Tuning a nanobody against a NADAR domain protein

The target is a NADAR domain-containing protein from Stentor coeruleus.

Target sequence: MEESKPIYFSFGAKAKVIDKSYVFLSNFYESPFTVGGHTYRTVEHYFQSQKTEDEESKFIIINALTPGSAKGLGRKLQIDRELWQQIRVNVMRNAIFLKFSLNPDLKEKLIATGTRDLREFSPRDKFWGGSCKNSQNTLGKIIMSVREELKNHKDNQ

Starting nanobody, numbered sequentially along the chain: QVQLVESGGGLVQAGGSLRLSCAASGFTFSLALLYWYRQAPGKEREWVAAISQAGDNTRYADSVKGRFTISRDNAKNTVYLQMNSLKPEDTAVYYCNVKEETPEGSYPQYWGQGTQVTVSA

Predicted structure:
Amino acid sequence: MEESKPIYFSFGAKAKVIDKSYVFLSNFYESPFTVGGHTYRTVEHYFQSQKTEDEESKFIIINALTPGSAKGLGRKLQIDRELWQQIRVNVMRNAIFLKFSLNPDLKEKLIATGTRDLREFSPRDKFWGGSCKNSQNTLGKIIMSVREELKNHKDNQ
Amino acid sequence: QVQLVESGGGLVQAGGSLRLSCAASGFTFSLALLYWYRQAPGKEREWVAAISQAGDNTRYADSVKGRFTISRDNAKNTVYLQMNSLKPEDTAVYYCNVKEETPEGSYPQYWGQGTQVTVSA
């Protein structure tokens, strides 16, 4: 079989390599899901809210009007950064799983990407992003792992 | 100019009820998160309740959960705190608080002057 070209995705960046038909892969994309009595509009709201157990702080992050505002609020939190570094990949994976498992239309779109390489266009973020030479593509790897898990759950059901 | 005016406080016997109101102006009320805080004499100000912009999400401190209900009326620019089954430990000055998301992404907050609630044994 022919190798497929990578899919580069972004919510708002304007580089020509970005395929805008895949914006649904972005953490900023509206993808509501409910867990633990809270509804999260986007993966970004969820991710930033998991930085704190303080209900007051969590409430403002969850109800931020935009995912950009949620990100900004999460960056201002005083947190145990060493602990966060240890758990953030698992937190992101949980968020991505909830997004695609609890939104059937997004699940179908994700599965339709087949085996294509998924890469977040984020030139300044070498850990999460996948657009530069030394980028780890951690977000893209999580999404592809969830894609395979969701295919297998469908087969077992 | 942002203004927050609390009302509805007073003296009530234990087991009784009060409804606090906070009339707001000078900002886009429907885009604001609304909170109630309280401060008893000699104690730190503590969070009591919060309500989201559309009113579809509410949260309460454990000490008041099941007894207090926060609500909002966006047409009247007013937030309420219905306080039932009041206890002497609920005695405090109650403050309305607004956290507004601006178009620039900042979150200024504003406080009312407070209203006294006194619960007698």

All structures and outcomes here are computed predictions, and none has been checked by experiment.

What is the predicted verdict on Y to L at position 35, in CDR1, together with Q to E at position 109, in CDR3? Very favorable: much stronger binding. The binder's Y35 only grazes the target's E56, F59 and I60, and L35 grazes just E56. Neither residue at 109 keeps up a contact. The smaller leucine may fit more easily against the target's helix, but the contacts do not explain the gain or divide the credit. Both substitutions are kept, making this design the current lead.

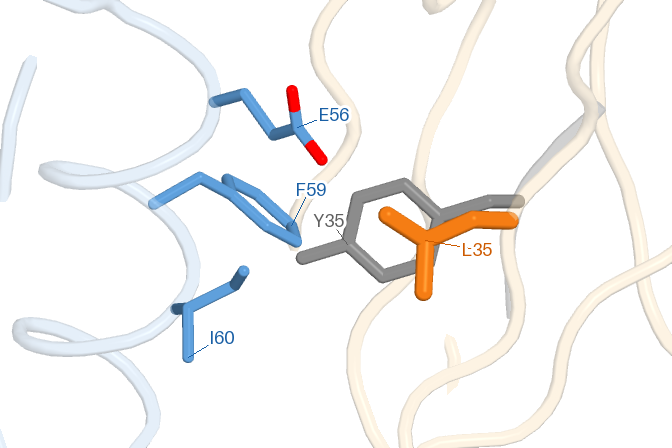
Y to L at position 35 beside the target's E56, F59 and I60, with the old side chain gray, the new one orange and target residues blue. Each close-up shows one of several predicted models, with close polar atoms joined by dashes; the description keeps to bonds found in a majority of the models.

Is binding predicted to be weaker or stronger with I to Y at position 51, in CDR2, and Y to V at position 107, in CDR3? Weaker. Either residue at 51 merely brushes the target's F59, and either one at 107 rests against its L73. Elsewhere, the binder's E101 gains contact with the target's A64, while the binder's L33 loses the target's N63. These small shifts identify no culprit, and both substitutions are dropped.

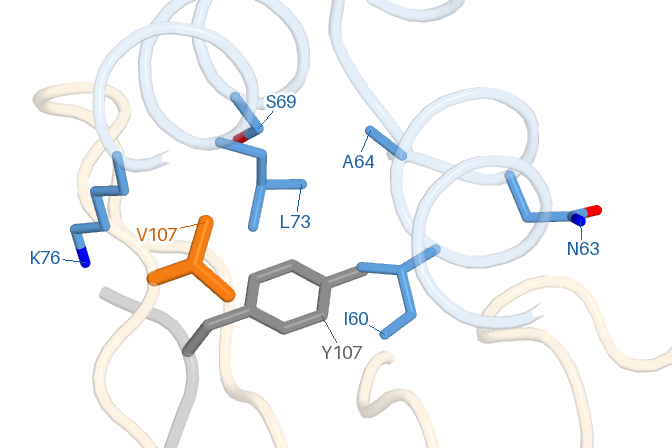
Y to V at position 107, with the target's I60, N63, A64, S69, L73 and K76.

Would N to M at position 57, Y to V at position 107 and E back to Q at position 109 tighten or loosen the modelled grip? Tighten it. In CDR2, M57 keeps the asparagine's contact with the target's F59 but gives up its hydrogen bond to N63. A flexible, nonpolar methionine plausibly suits that aromatic ring. The binder's V107 still meets the target's L73, position 109 stays out of contact, and the backbone of the binder's G105 gains a hydrogen bond to the target's S69. All three substitutions enter the current lead, with the credit unresolved. Since V107 appears here too, the previous setback may have come from Y51.

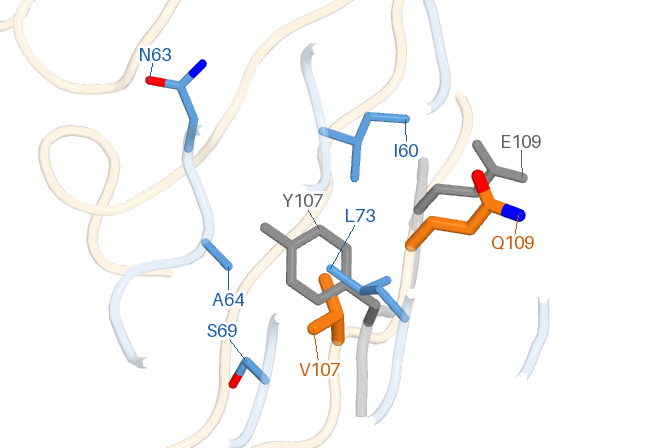
Y to V at position 107 and E to Q at position 109, with the target's I60, N63, A64, S69 and L73.

Following A to L at position 50, how does predicted binding compare with the current lead's? It is far worse. The binder's A50, in CDR2, sits against the target's F59, and with leucine the nanobody can no longer be placed reliably. The likely reason is space: a methyl group fits beside the ring, where a larger, branched side chain would crowd it. Alanine stays.

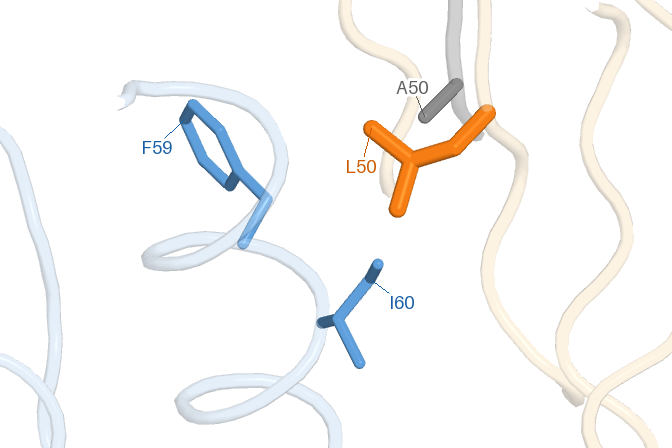
A to L at position 50, beside the target's F59 and I60.

What is the computed verdict on E to I at position 101? Very unfavorable: much weaker binding. The binder's E101, in CDR3, lies against the target's A64, L65 and S69, and hydrogen-bonds to the backbone of L65 and T66 and the side chains of T66 and S69. Isoleucine touches the target's I60, A64 and L73 but makes none of these bonds, and other contacts rearrange. A carboxylate is well suited to accepting bonds from backbone amides and hydroxyls where a loop enters a helix, and nonpolar contact apparently cannot replace that. Glutamate stays.

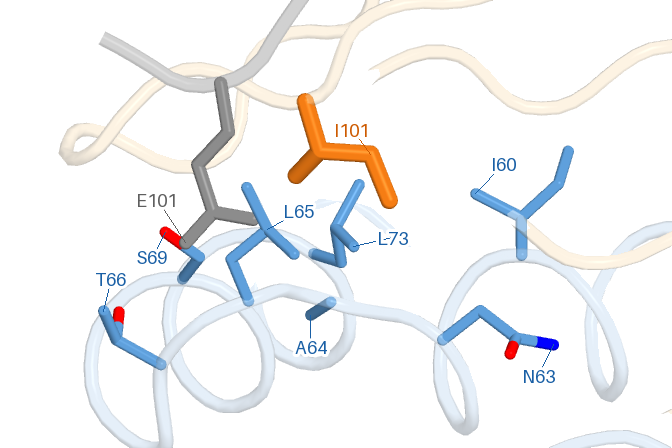
E to I at position 101, with the target's I60, N63, A64, L65, T66, S69 and L73.

Should we expect weaker or stronger binding with L to F at position 35 and I to N at position 51? Much weaker. In the current lead, L35 touches the target's I60, and phenylalanine reaches F59 as well. Position 51 remains marginal to the target's F59, but the binder's E101 loses its bonds to the target's T66 and its close fit against S69. The ring may nudge the nanobody out of register, or asparagine may unsettle a position that usually faces the nanobody's core. Neither is kept.

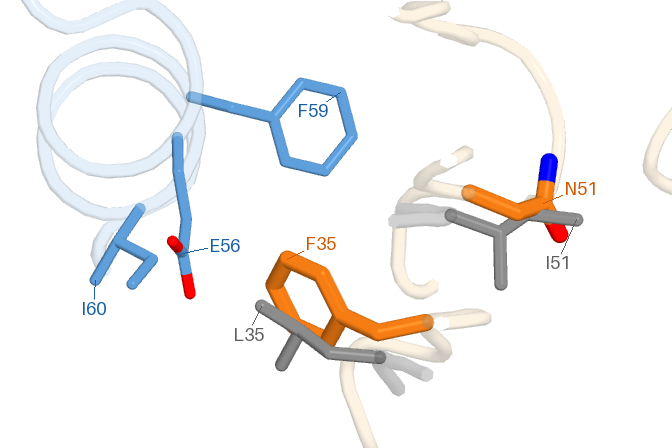
L to F at position 35 and I to N at position 51, with the target's E56, F59 and I60.

Would M to N at position 57, G to P at position 105 and V to Y at position 107 tighten or loosen the predicted hold? Loosen it. The binder's N57 regains its hydrogen bond to the target's N63, and Y107 touches the target's S69 as well as L73. Proline, which has no backbone amide hydrogen and stiffens CDR3, loses the bond that G105 makes to the target's S69. That loss could be responsible, as could undoing two earlier substitutions. The current lead stands.

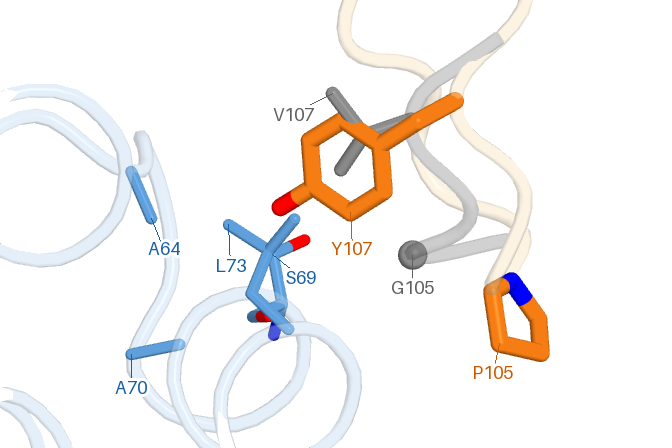
V to Y at position 107 and G to P at position 105, with the target's A64, S69, A70 and L73.

After S to R at position 52, Q to S at position 53 and E to I at position 101, how does modelled binding compare with the current lead's? It is far worse, with no dependable arrangement of the complex. In CDR2, S52 lies just within reach of the target's F59 and N63, while Q53 bonds to the backbone of the target's N63 and leans on L65. Arginine may be too large and serine too short, but I101 is already costly alone, so neither can be judged. All three are discarded.

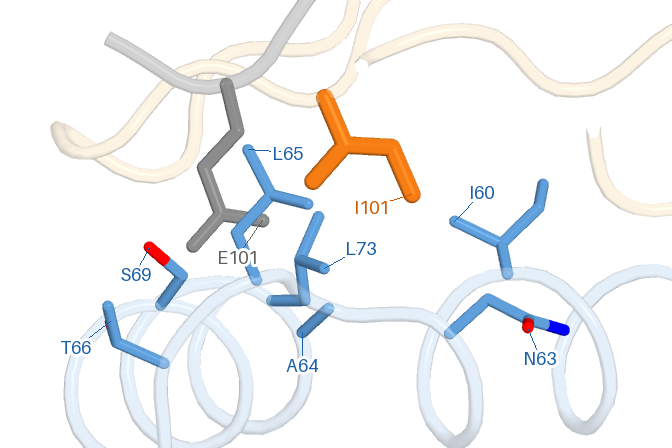
E to I at position 101, shown among the target's I60, N63, A64, L65, T66, S69 and L73.

What verdict does the prediction give on L to V at position 33 with R to L at position 59? Very unfavorable: much weaker binding, and no trustworthy placement. The binder's L33, in CDR1, spans the target's F59, I60 and N63. The binder's R59, in CDR2, hydrogen-bonds to the target's H38 and lies along the target's F59. Valine has less reach and leucine cannot form that bond, so either could be at fault. Both are left behind.

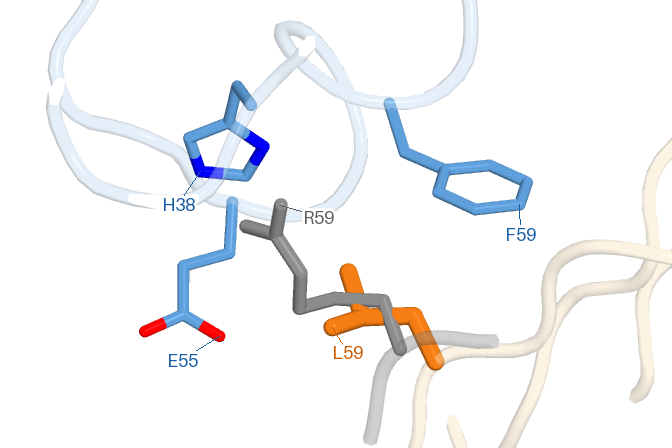
R to L at position 59, with the target's H38, E55 and F59.

Weaker or stronger, in the model: the binder with M to L at position 57? Neither. Leucine covers the target's F59 as methionine does, suggesting that either nonpolar side chain serves. A few contacts shift elsewhere, including the loss of a bond from the binder's E101 to the target's T66, with little net effect. The current lead keeps methionine.

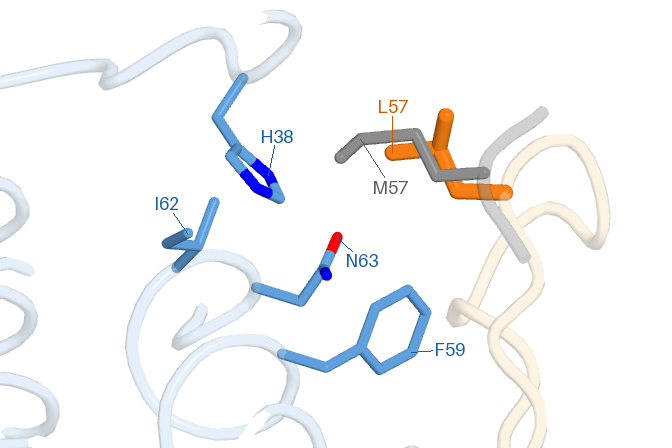
M to L at position 57, with the target's H38, F59, I62 and N63.

Are L to M at position 35 and S to F at position 52 expected to tighten or loosen the grip? To loosen it greatly, leaving the binding position uncertain. The current lead has L35 against the target's I60 and little S52 at the edge of the target's F59 and N63. Methionine is the milder change, so crowding by phenylalanine is the likelier cause, though this trial cannot separate them. Neither goes forward.

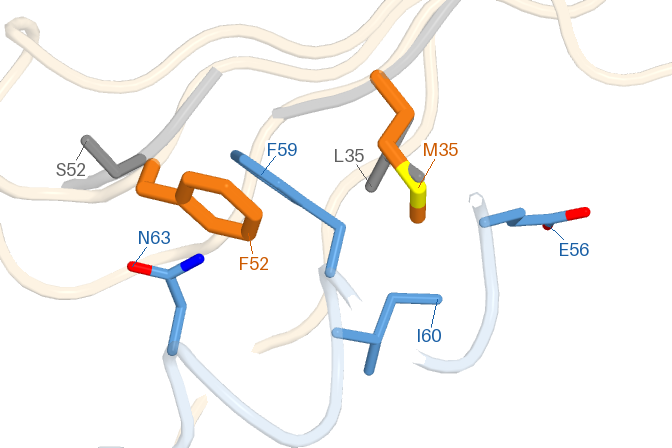
S to F at position 52 and L to M at position 35, laid onto the earlier design's pose beside the target's E56, F59, I60 and N63.

Following S to Y at position 52 and Q to L at position 53, how does computed binding measure up to the current lead's? It is far worse, and the nanobody finds no convincing seat. Leucine might suit the target's L65, but it cannot reproduce the bond from the binder's Q53 to the target's N63 backbone. Tyrosine again puts bulk at 52, where space may be short, although that position is always changed in company. Both are rejected.

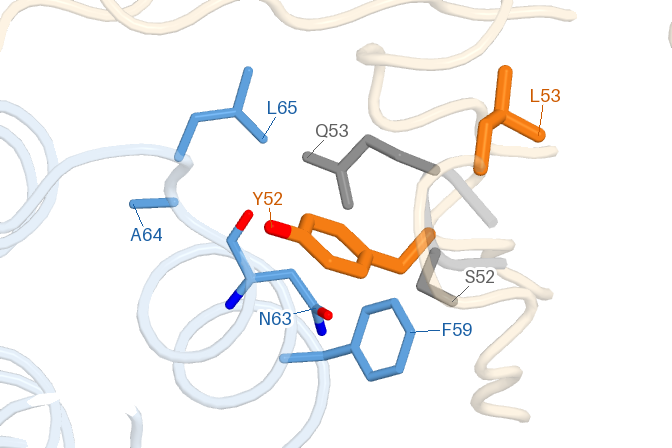
S to Y at position 52 and Q to L at position 53, laid onto the earlier design's pose beside the target's F59, N63, A64 and L65.

What is the modelled verdict on I to W at position 51 with E to Q at position 101? Very unfavorable: much weaker binding, without a reliable complex. Glutamine resembles glutamate in shape but loses the charge and swaps an acceptor for a donor, which could upset the bonds to the target's L65, T66 and S69. The binder's I51 hardly meets the target, so tryptophan there might instead distort CDR2. The current lead is unchanged.

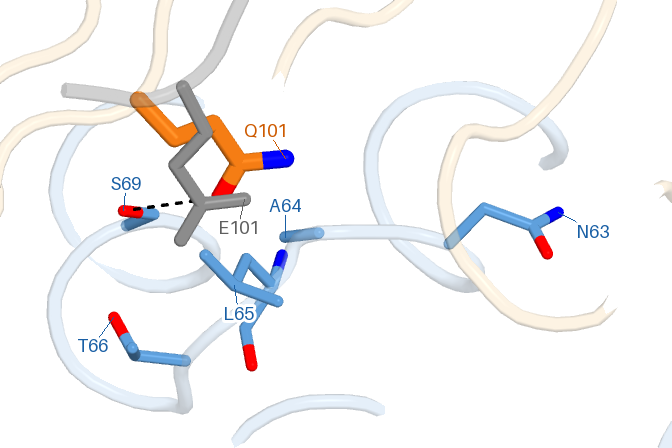
E to Q at position 101, with the target's N63, A64, L65, T66 and S69.

Is the binder predicted to be weaker or stronger with R to D at position 59? Much weaker, with no credible docking. Aspartate is probably too short to bond to the target's H38 and cover its F59 as arginine does, and it brings negative charge near the target's E55. This lone substitution points to the arginine's importance, and it stays.

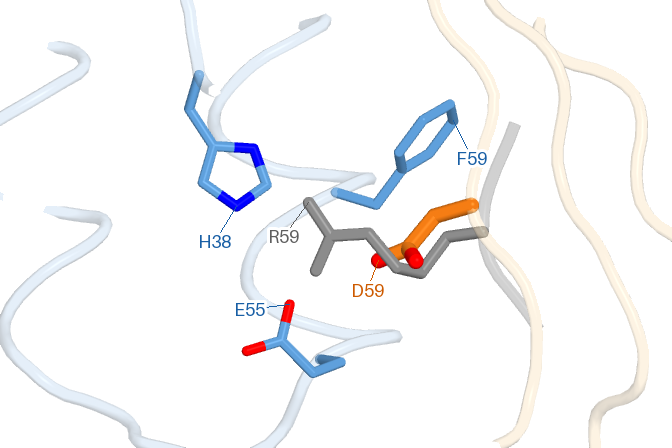
R to D at position 59, beside the target's H38, E55 and F59.

Would G to D at position 105 tighten or loosen the computed grip? Tighten it. Glycine offers only a backbone bond to the target's S69, whereas aspartate hydrogen-bonds to the target's T66 and rests against G68. The binder's E101 gives up its bond to the T66 side chain, and the binder's framework W47 loses the target's E55. Even so, a side chain here seems to make useful contact with the start of the target's helix. D105 joins the current lead.

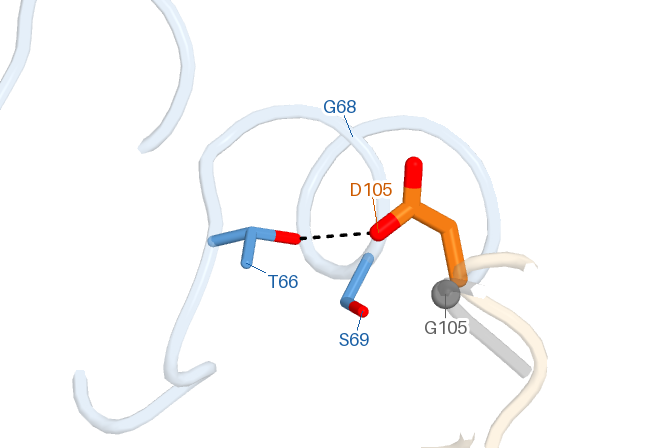
G to D at position 105, with the target's T66, G68 and S69.

Following D to Y at position 105, how does predicted binding compare with the current lead's? It is comparable. Tyrosine lacks the hydrogen bond to the target's T66 but lies against both T66 and G68. Neither the charge nor that bond therefore seems essential, and covering this patch may be what counts. Aspartate is retained.

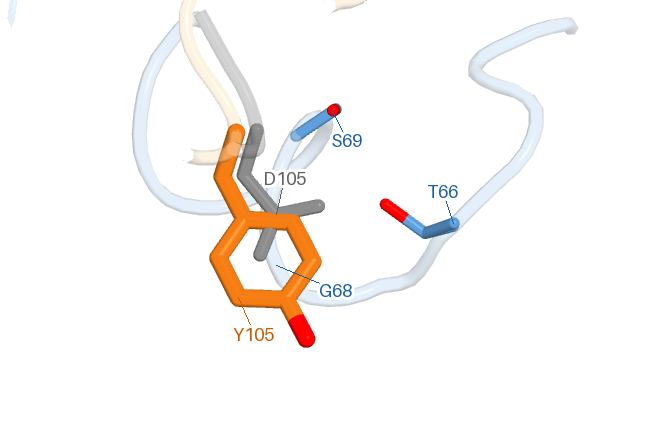
D to Y at position 105, with the target's T66, G68 and S69.

What is the expected verdict on L to Y at position 31 with L to W at position 33? Very unfavorable: much weaker binding, and no settled orientation. In CDR1, L31 meets the target's L65, and L33 nestles against its F59 and I60. The leucines already match these nonpolar partners, and one or both aromatic rings may be too bulky. Both leucines stay.

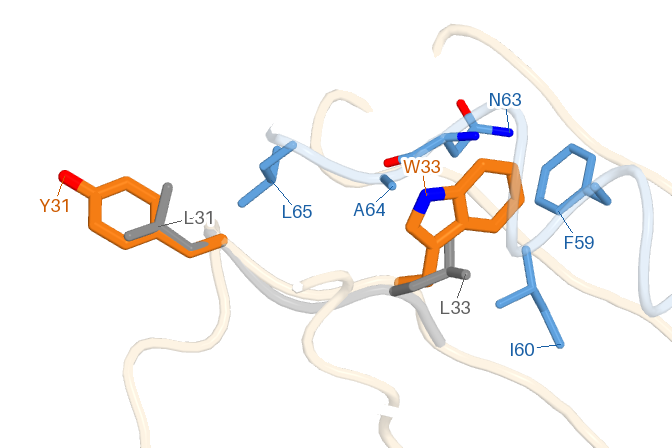
L to W at position 33 and L to Y at position 31, laid onto the earlier design's pose beside the target's F59, I60, N63, A64 and L65.

The best design overall carries Y to L at position 35, N to M at position 57, G to D at position 105 and Y to V at position 107. It is predicted to bind far better than the starting nanobody, through a confidently modelled interface.

Final sequence: QVQLVESGGGLVQAGGSLRLSCAASGFTFSLALLLWYRQAPGKEREWVAAISQAGDMTRYADSVKGRFTISRDNAKNTVYLQMNSLKPEDTAVYYCNVKEETPEDSVPQYWGQGTQVTVSA

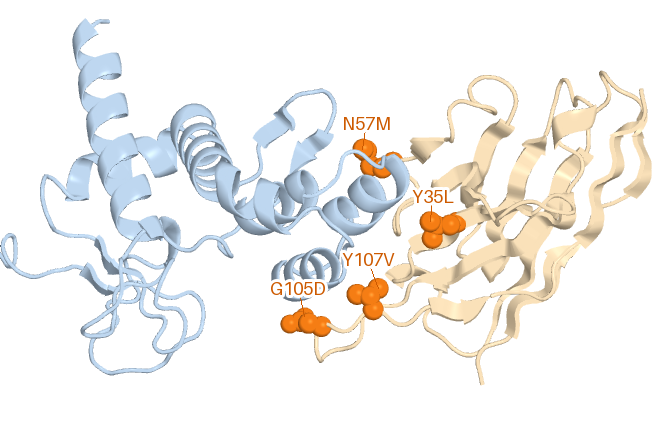
The whole final complex, with the target pale blue, the binder pale orange and side chains that differ from the start as orange spheres.

So what does this target want? Around its F59 and I60, the predictions favor closely fitted nonpolar side chains: the binder's L33, L35, a small A50, and methionine or leucine at 57. The binder's L31 and V107 cover the target's L65 and L73. The binder's Y37 bonds to the target's E56 and K99 lies against its I60, though neither is varied here.

The predictions also favor polar anchors on either side: the binder's R59 toward the target's G37 and H38, and its E101 toward L65, T66 and S69, with the binder's Q53 bonding to the target's N63 backbone. At binder position 105, they favor aspartate or tyrosine over the target's T66 and G68.

They argue most directly against enlarging the binder's A50, making its R59 acidic or making its E101 nonpolar. Less certainly, because the substitutions come in combinations, they discourage replacing I51, putting proline at 105 and adding bulk at 31, 33, 35 or 52.